Designing a minibinder against a Burkholderiales luciferase

The target is a luciferase from Burkholderiales, or possibly one domain of it: MLPKPVHGRLPMLVTGRSRQELSWIAENADGWLFYNVRLEHLGDLLKVWNGAVQQAAGPDAFKPYTQVFFFDLAANPNEPLMSMGPMLRGGRNSYIAFLRHAQALGINHVAMNLKASRRPAREVLYELAEHVLPLFPSLSI

The starting binder is: DRPFFISLIFKAFGGIALLDPNGLFFASENVSIVIDIKEKTVEIFRSSKKKISKKRIKKIIKELLEIHEEVFEKLQ

A model of the two together, with the target as the first chain:
Amino acid sequence: MLPKPVHGRLPMLVTGRSRQELSWIAENADGWLFYNVRLEHLGDLLKVWNGAVQQAAGPDAFKPYTQVFFFDLAANPNEPLMSMGPMLRGGRNSYIAFLRHAQALGINHVAMNLKASRRPAREVLYELAEHVLPLFPSLSI
Amino acid sequence: DRPFFISLIFKAFGGIALLDPNGLFFASENVSIVIDIKEKTVEIFRSSKKKISKKRIKKIIKELLEIHEEVFEKLQ
């Protein structure tokens, strides 16, 4: 499971654009966390990350990649997904489709940050719990 | 066979909470709290500069555990 909230620290937001920065992250961090929401790049990104981890820690090593989204869940469940950098807005059905695609690309962990939500966080949490999370049951290590 | 899971980050109780299926993390200026649901452990780290009562910490833990149960157990 990972990164868990472990050892009294938050998951670190660590970004890197060069292979040398990524090699450092793979050697020294618990995982890599990024705000890129462009699906067309996720497959290549994951290949680079998994390669860096295997280079740093061996061919069987695993360190998770976490994709973070600032998440603004629209009341209309079919509102199309719109991306502005790390922020996503859309309806729950559009998010389900996005999450299925991300899972198929090999992302291990999606962190949904509700800081940008126009709707109250508790309301969004419960809509996600009832309608979205059951479609993606946790598959832990 | 690779793991996949979703975590949720939100503001609450004067800080930031992160919930995932196995636990929760909370951080504010006064305190950091790490809870592992499966191992049933709680770690509490207090700020030396800003005080927070044990009663307030217990309330935060209780409320975060209730939200976690709703999100990852009852509503699913």

All structures and binding effects described here are computed, not measured.

Step 1. Is N22M tolerated without loss of affinity? Prediction: yes, with affinity about unchanged. In the starting binder, our first parent, N22 sits in a loop and rests against target M1. Methionine gives up that contact and only grazes target I141, while binder F4 loses its backbone hydrogen bond to target L139. These rearrangements near the target's chain ends appear to matter little, and the parent keeps N22.

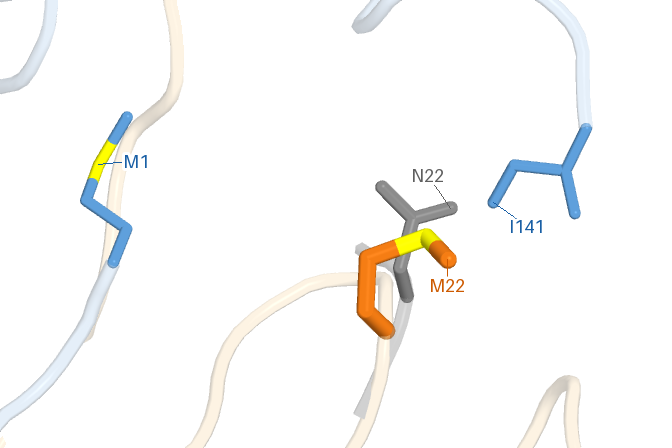
The N22M change near target M1 and I141, with the old side chain in gray, the new one in orange and target residues in blue. Throughout, dashed lines are the polar contacts of just the one model drawn; some don't hold up in repeat predictions, and the text doesn't count them.

Step 2. Does the F25L variant bind the target more tightly than the parent? Prediction: no, binding is essentially unchanged. F25, on the binder's third strand, has no consistent contact with the target. The smaller leucine does reach target L2, but an added contact need not bring added affinity. The change is not kept.

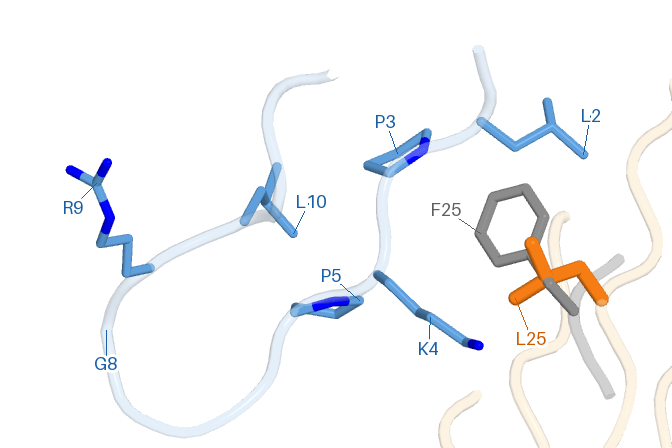
Close-up of F25L with nearby target residues, including L2, P3, K4 and P5.

Step 3. Does the binder bind better with L8F? Prediction: yes, better. L8 lies on the binder's first strand and touches target M112 and L125. Phenylalanine keeps both and extends to L128 and L133, while binder F10 gains a contact with target A121. The larger ring probably fills more of the hydrophobic space between the target's strand and helix, burying more nonpolar surface. The L8F variant becomes the parent.

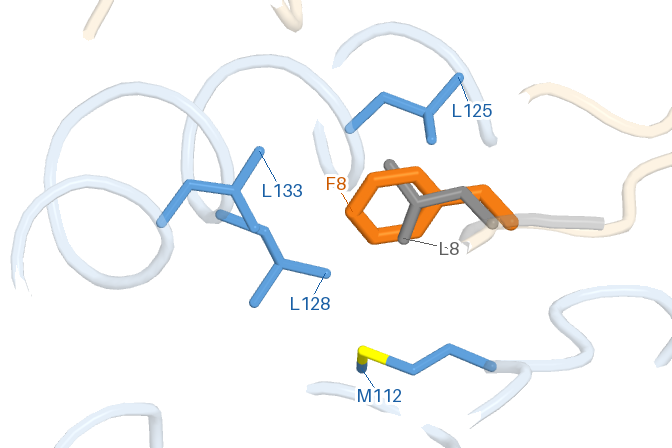
The L8F change among target M112, L125, L128 and L133.

Step 4. Can the binder take E70D without losing affinity? Prediction: yes, affinity stays about the same. E70, on the binder's helix, lies against target Y126. Aspartate carries the same negative charge on a side chain one carbon shorter, and it preserves that contact while adding a hydrogen bond to the tyrosine. The bond may do little more than replace bonds that both groups could make with water. The parent keeps E70.

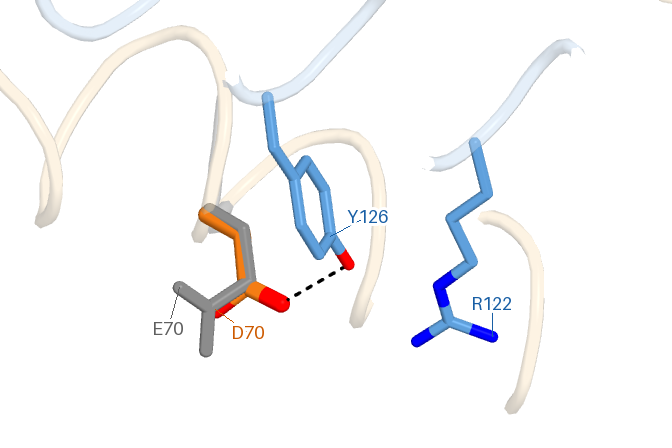
Close-up of E70D with target R122 and Y126.

Step 5. Does the L18M variant hold the target more tightly than the parent? Prediction: no, binding is essentially the same. L18, on the binder's second strand, leans on target L2, whereas methionine leans on M1. Trading one nonpolar contact for another at the target's N-terminus looks like an even exchange, and the change is set aside.

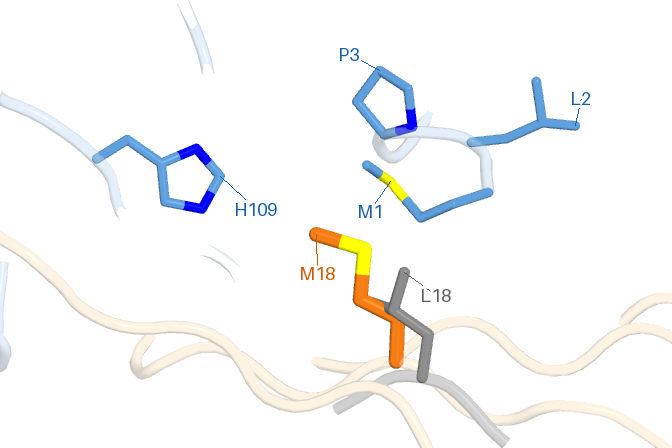
The L18M change beside target M1, L2, P3 and H109.

Step 6. Is binding better with F10Q? Prediction: no, far worse. In the parent, the ring of F10 projects from the first strand onto target L114, A121 and L125. With glutamine there, no reliable bound arrangement emerges, so we cannot say which contacts survive. A reasonable inference is that a polar amide is a poor substitute for an aromatic ring on this hydrophobic patch. F10 stays.

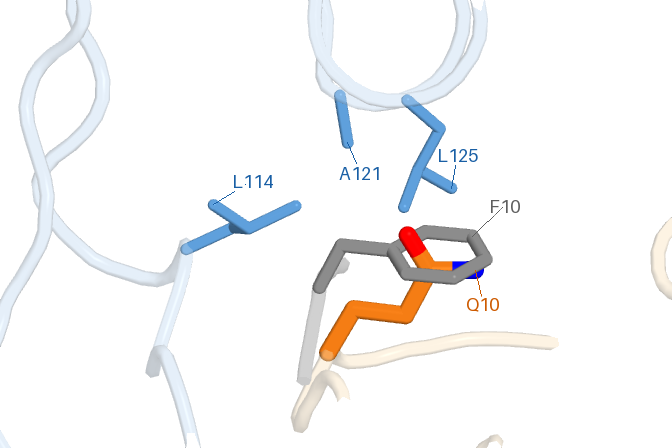
Close-up of F10Q with target L114, A121 and L125.

Step 7. Is I9M tolerated with no cost in affinity? Prediction: no, a great deal of affinity is lost. I9, on the first strand, makes backbone hydrogen bonds to target M112 and L114 and touches N113. Methionine retains all of these and also reaches target V68, but the binder shifts position. A few contacts appear elsewhere, while binder F10 loses target A121, P21 loses S138 and V71 loses A129. Isoleucine branches at its beta carbon, which suits a strand, and it may help seat the binder in a way the flexible methionine cannot. The parent keeps I9.

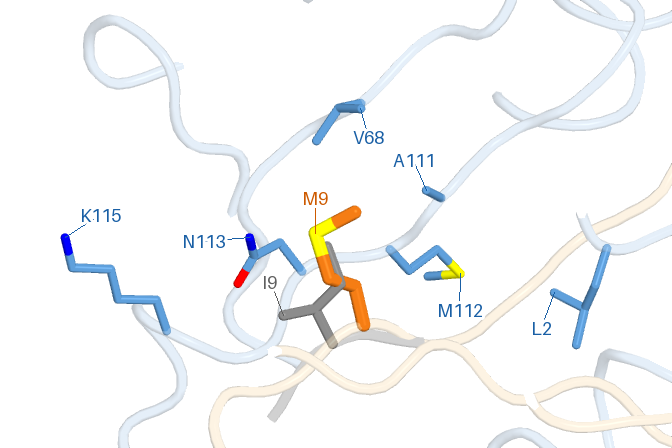
The I9M change with surrounding target residues, including V68, M112 and N113.

Step 8. Does the F8V variant bind the target more tightly than the parent? Prediction: no, binding is weaker. Of the four target residues that F8 touches, M112, L125, L128 and L133, valine reaches only L125. Binder I6 picks up target L99, but F10 loses A121, and both V71 and L75 on the binder's helix lose Y126. Valine, leucine and phenylalanine are all hydrophobic, so their differences here suggest that the site needs enough bulk to fill it. F8 is retained.

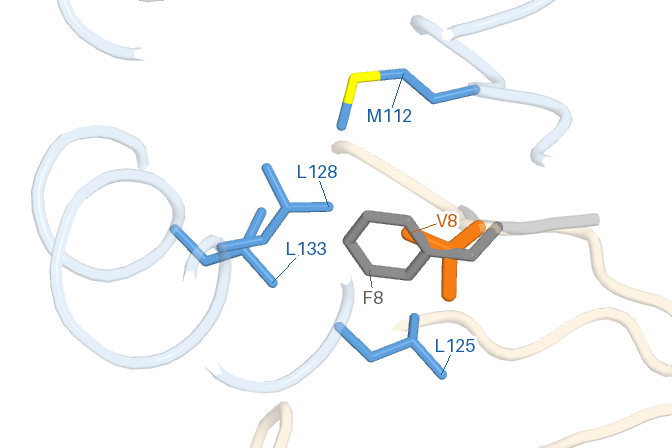
Close-up of F8V among target M112, L125, L128 and L133.

Step 9. Does S7Q make the binder bind better? Prediction: no, much worse. S7, in the middle of the first strand, pairs through its backbone with target V110 and M112, and it also touches and hydrogen-bonds to H109. Glutamine preserves the backbone pairing but loses both interactions with H109, lying against A111 instead. Binder P3 also loses target F62, and P21 loses S138. Both side chains are polar, so length is the likely issue: the short serine can meet the histidine where glutamine seems to overshoot. S7 stays.

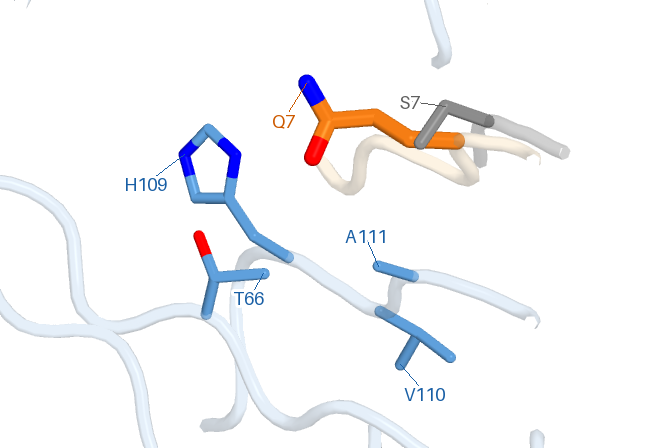
The S7Q change with target T66, H109, V110 and A111.

Step 10. Is L18E tolerated without loss of affinity? Prediction: yes, and affinity even improves. Glutamate on the second strand gives up leucine's contact with target L2 and only brushes H109 and A111, while binder I6 gains a contact with target L99. These contacts do not readily explain the gain. Since methionine made no difference here, the charge or polarity of glutamate may be what helps, though no salt bridge appears. This variant, carrying both L8F and L18E, becomes the parent.

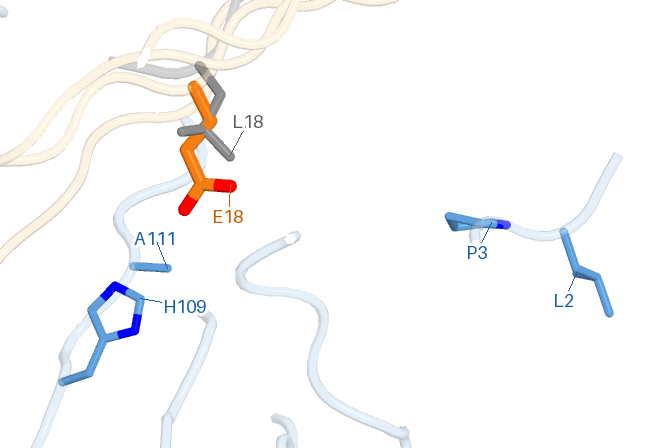
Close-up of L18E near target L2, P3, H109 and A111.

Step 11. Does the K49D variant bind more tightly than the parent? Prediction: no, binding is essentially unchanged. Position 49 is in a binder loop, where neither lysine nor aspartate makes a lasting contact with the target, which probably explains why reversing the charge matters so little. Binder I6 loses target L99 with no evident penalty, a reason not to credit that contact for the previous step. The parent keeps K49.

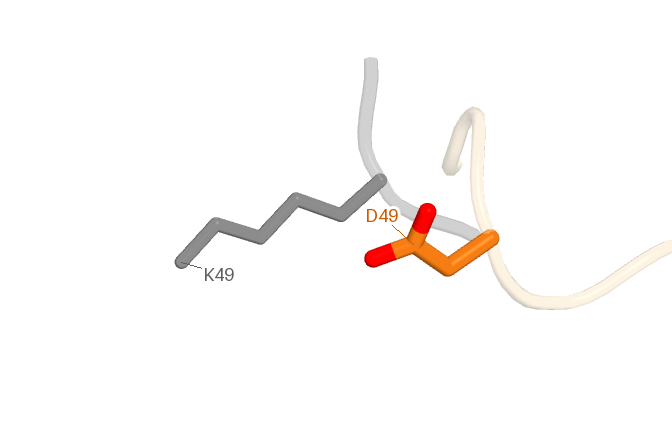
Close-up of K49D, with no target residue near enough to be drawn.

Step 12. Does the binder bind the target better with P21L? Prediction: no, far worse. P21 sits in a binder loop against target S138, and leucine finds no stable partner. At the binder's C-terminal end, L75 loses target E130 and Q76 loses P134. Binder E70 gains a salt bridge to target R122 and a hydrogen bond to Y126, and F25 reaches L2, yet these evidently fail to compensate. Proline restricts the backbone, so its value may lie in shaping the loop as much as in its own contact. P21 stays.

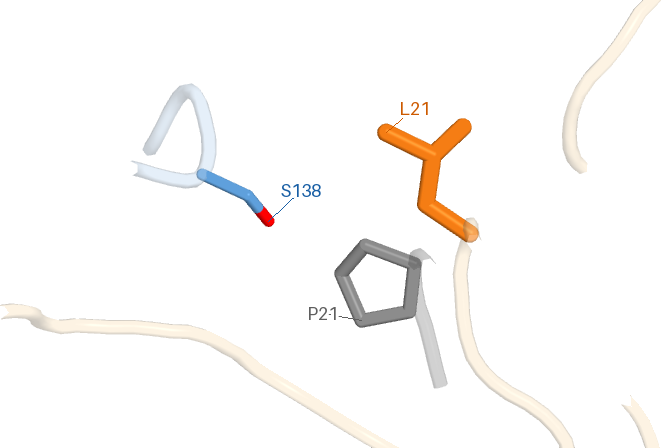
The P21L change beside target S138.

Step 13. Can the binder take I6G and keep its affinity? Prediction: no, affinity falls sharply. From the first strand, I6 nestles among target L99, M112, L133 and F136. Glycine has no side chain and merely skims H109, V110, M112 and L139. Binder F4 gains target I107, but P3 loses I141 and L75 loses E130. Removing the isoleucine probably leaves a hydrophobic pocket empty, and glycine's flexibility may also loosen the strand. The parent keeps I6.

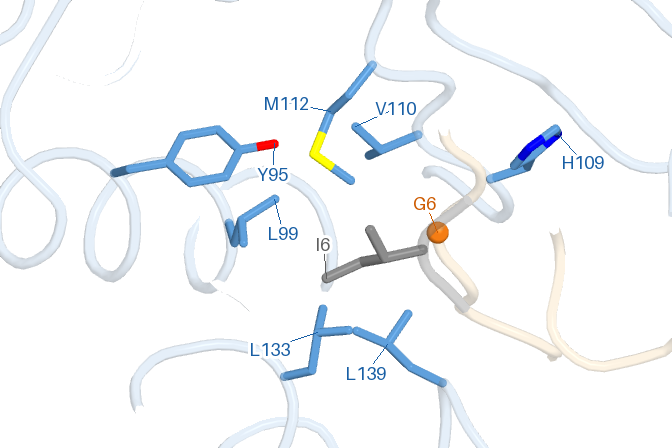
Close-up of I6G with surrounding target residues, including L99, M112, L133 and L139.

Step 14. Does the P3L variant grip the target more tightly than the parent? Prediction: no, binding is about the same. P3, in the loop leading into the first strand, touches target F62, S140 and I141 and makes a backbone hydrogen bond to N108. Leucine keeps that bond along with F62 and S140, exchanging I141 for contacts with P64 and N108, while binder I6 loses target L99. Unlike at position 21, leucine seems able to do the proline's job here. The change is not carried forward.

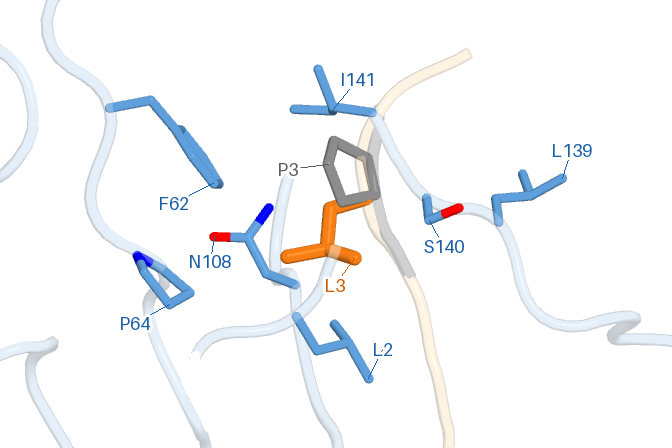
The P3L change with nearby target residues, including F62, P64, N108, S140 and I141.

Step 15. Is binding better with R2K? Prediction: no, about the same. In the current parent, R2 sits in the N-terminal loop and only grazes target G106, N108 and L139. Lysine is just as loosely engaged, with N50, N108 and L139, while binder V34 picks up target P5. Exchanging one long, positive side chain for another at the edge of the interface appears to be neutral. R2 stays.

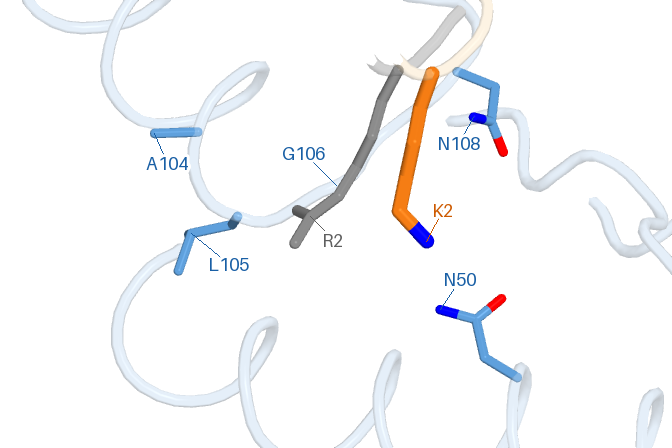
Close-up of R2K near target N50, G106 and N108.

Step 16. Is I9N tolerated without loss of affinity? Prediction: no, affinity is lost. Like isoleucine, asparagine makes backbone hydrogen bonds to target M112 and L114 and touches N113, yet the binder again shifts. Binder L75 exchanges target Y126 for L133, P21 loses S138, and F4 loses its backbone bond to L139. A polar replacement and a nonpolar one have now both displaced the binder, which points to isoleucine's branched shape as more important than hydrophobicity alone. I9 is retained.

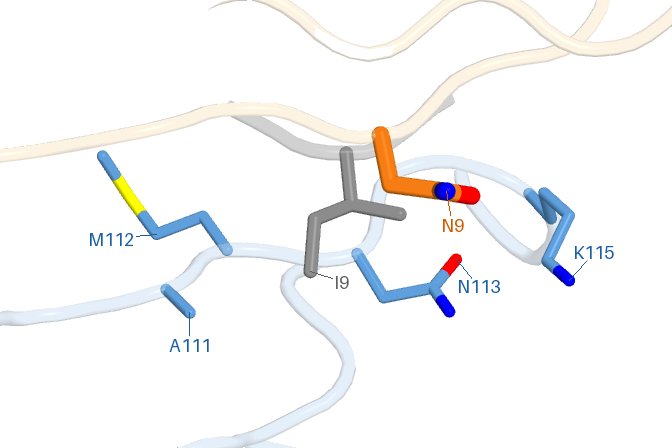
The I9N change with target A111, M112, N113 and K115.

The best design overall is the one from step 10, carrying L8F and L18E. Its interface is modelled with confidence, and it is predicted to bind far better than the starting binder. Its sequence is: DRPFFISFIFKAFGGIAELDPNGLFFASENVSIVIDIKEKTVEIFRSSKKKISKKRIKKIIKELLEIHEEVFEKLQ

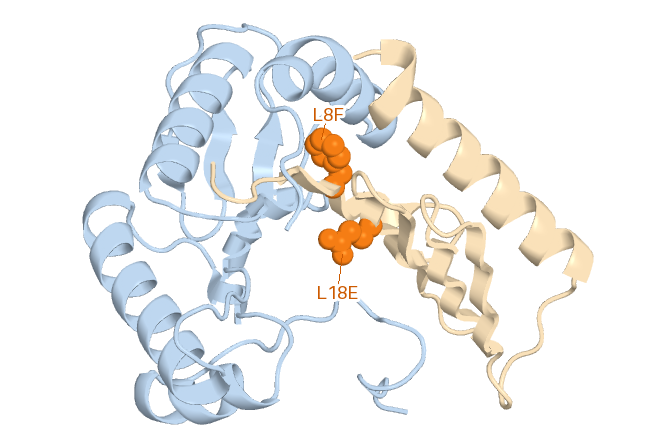
The whole final complex, with the target in pale blue, the binder in pale orange and the side chains changed by L8F and L18E as orange spheres.

What does this target want from a binder? The predictions favor a strand that pairs, backbone to backbone, with target N108 through L114, using binder positions 5, 7 and 9. On one face of that strand they favor substantial hydrophobic side chains: isoleucine at 6 against target M112, L133 and F136, phenylalanine at 8 reaching L125, L128 and L133, and phenylalanine at 10 over L114, A121 and L125. On the other face they favor a small hydrogen-bonding serine at 7 for target H109 and a branched isoleucine at 9 beside N113. Binder F4 and the helix residues I67, V71, F72 and L75 add further contacts, though their side chains are never varied here.

Beyond the strand, the predictions favor proline at binder position 21 and, for less clear reasons, glutamate at 18. They are indifferent to the changes tried at 2, 3, 22, 25, 49 and 70. They argue against shrinking 6 or 8, making 10 polar, lengthening 7, or giving up the isoleucine at 9 or the proline at 21, even when the replacement brings new contacts elsewhere.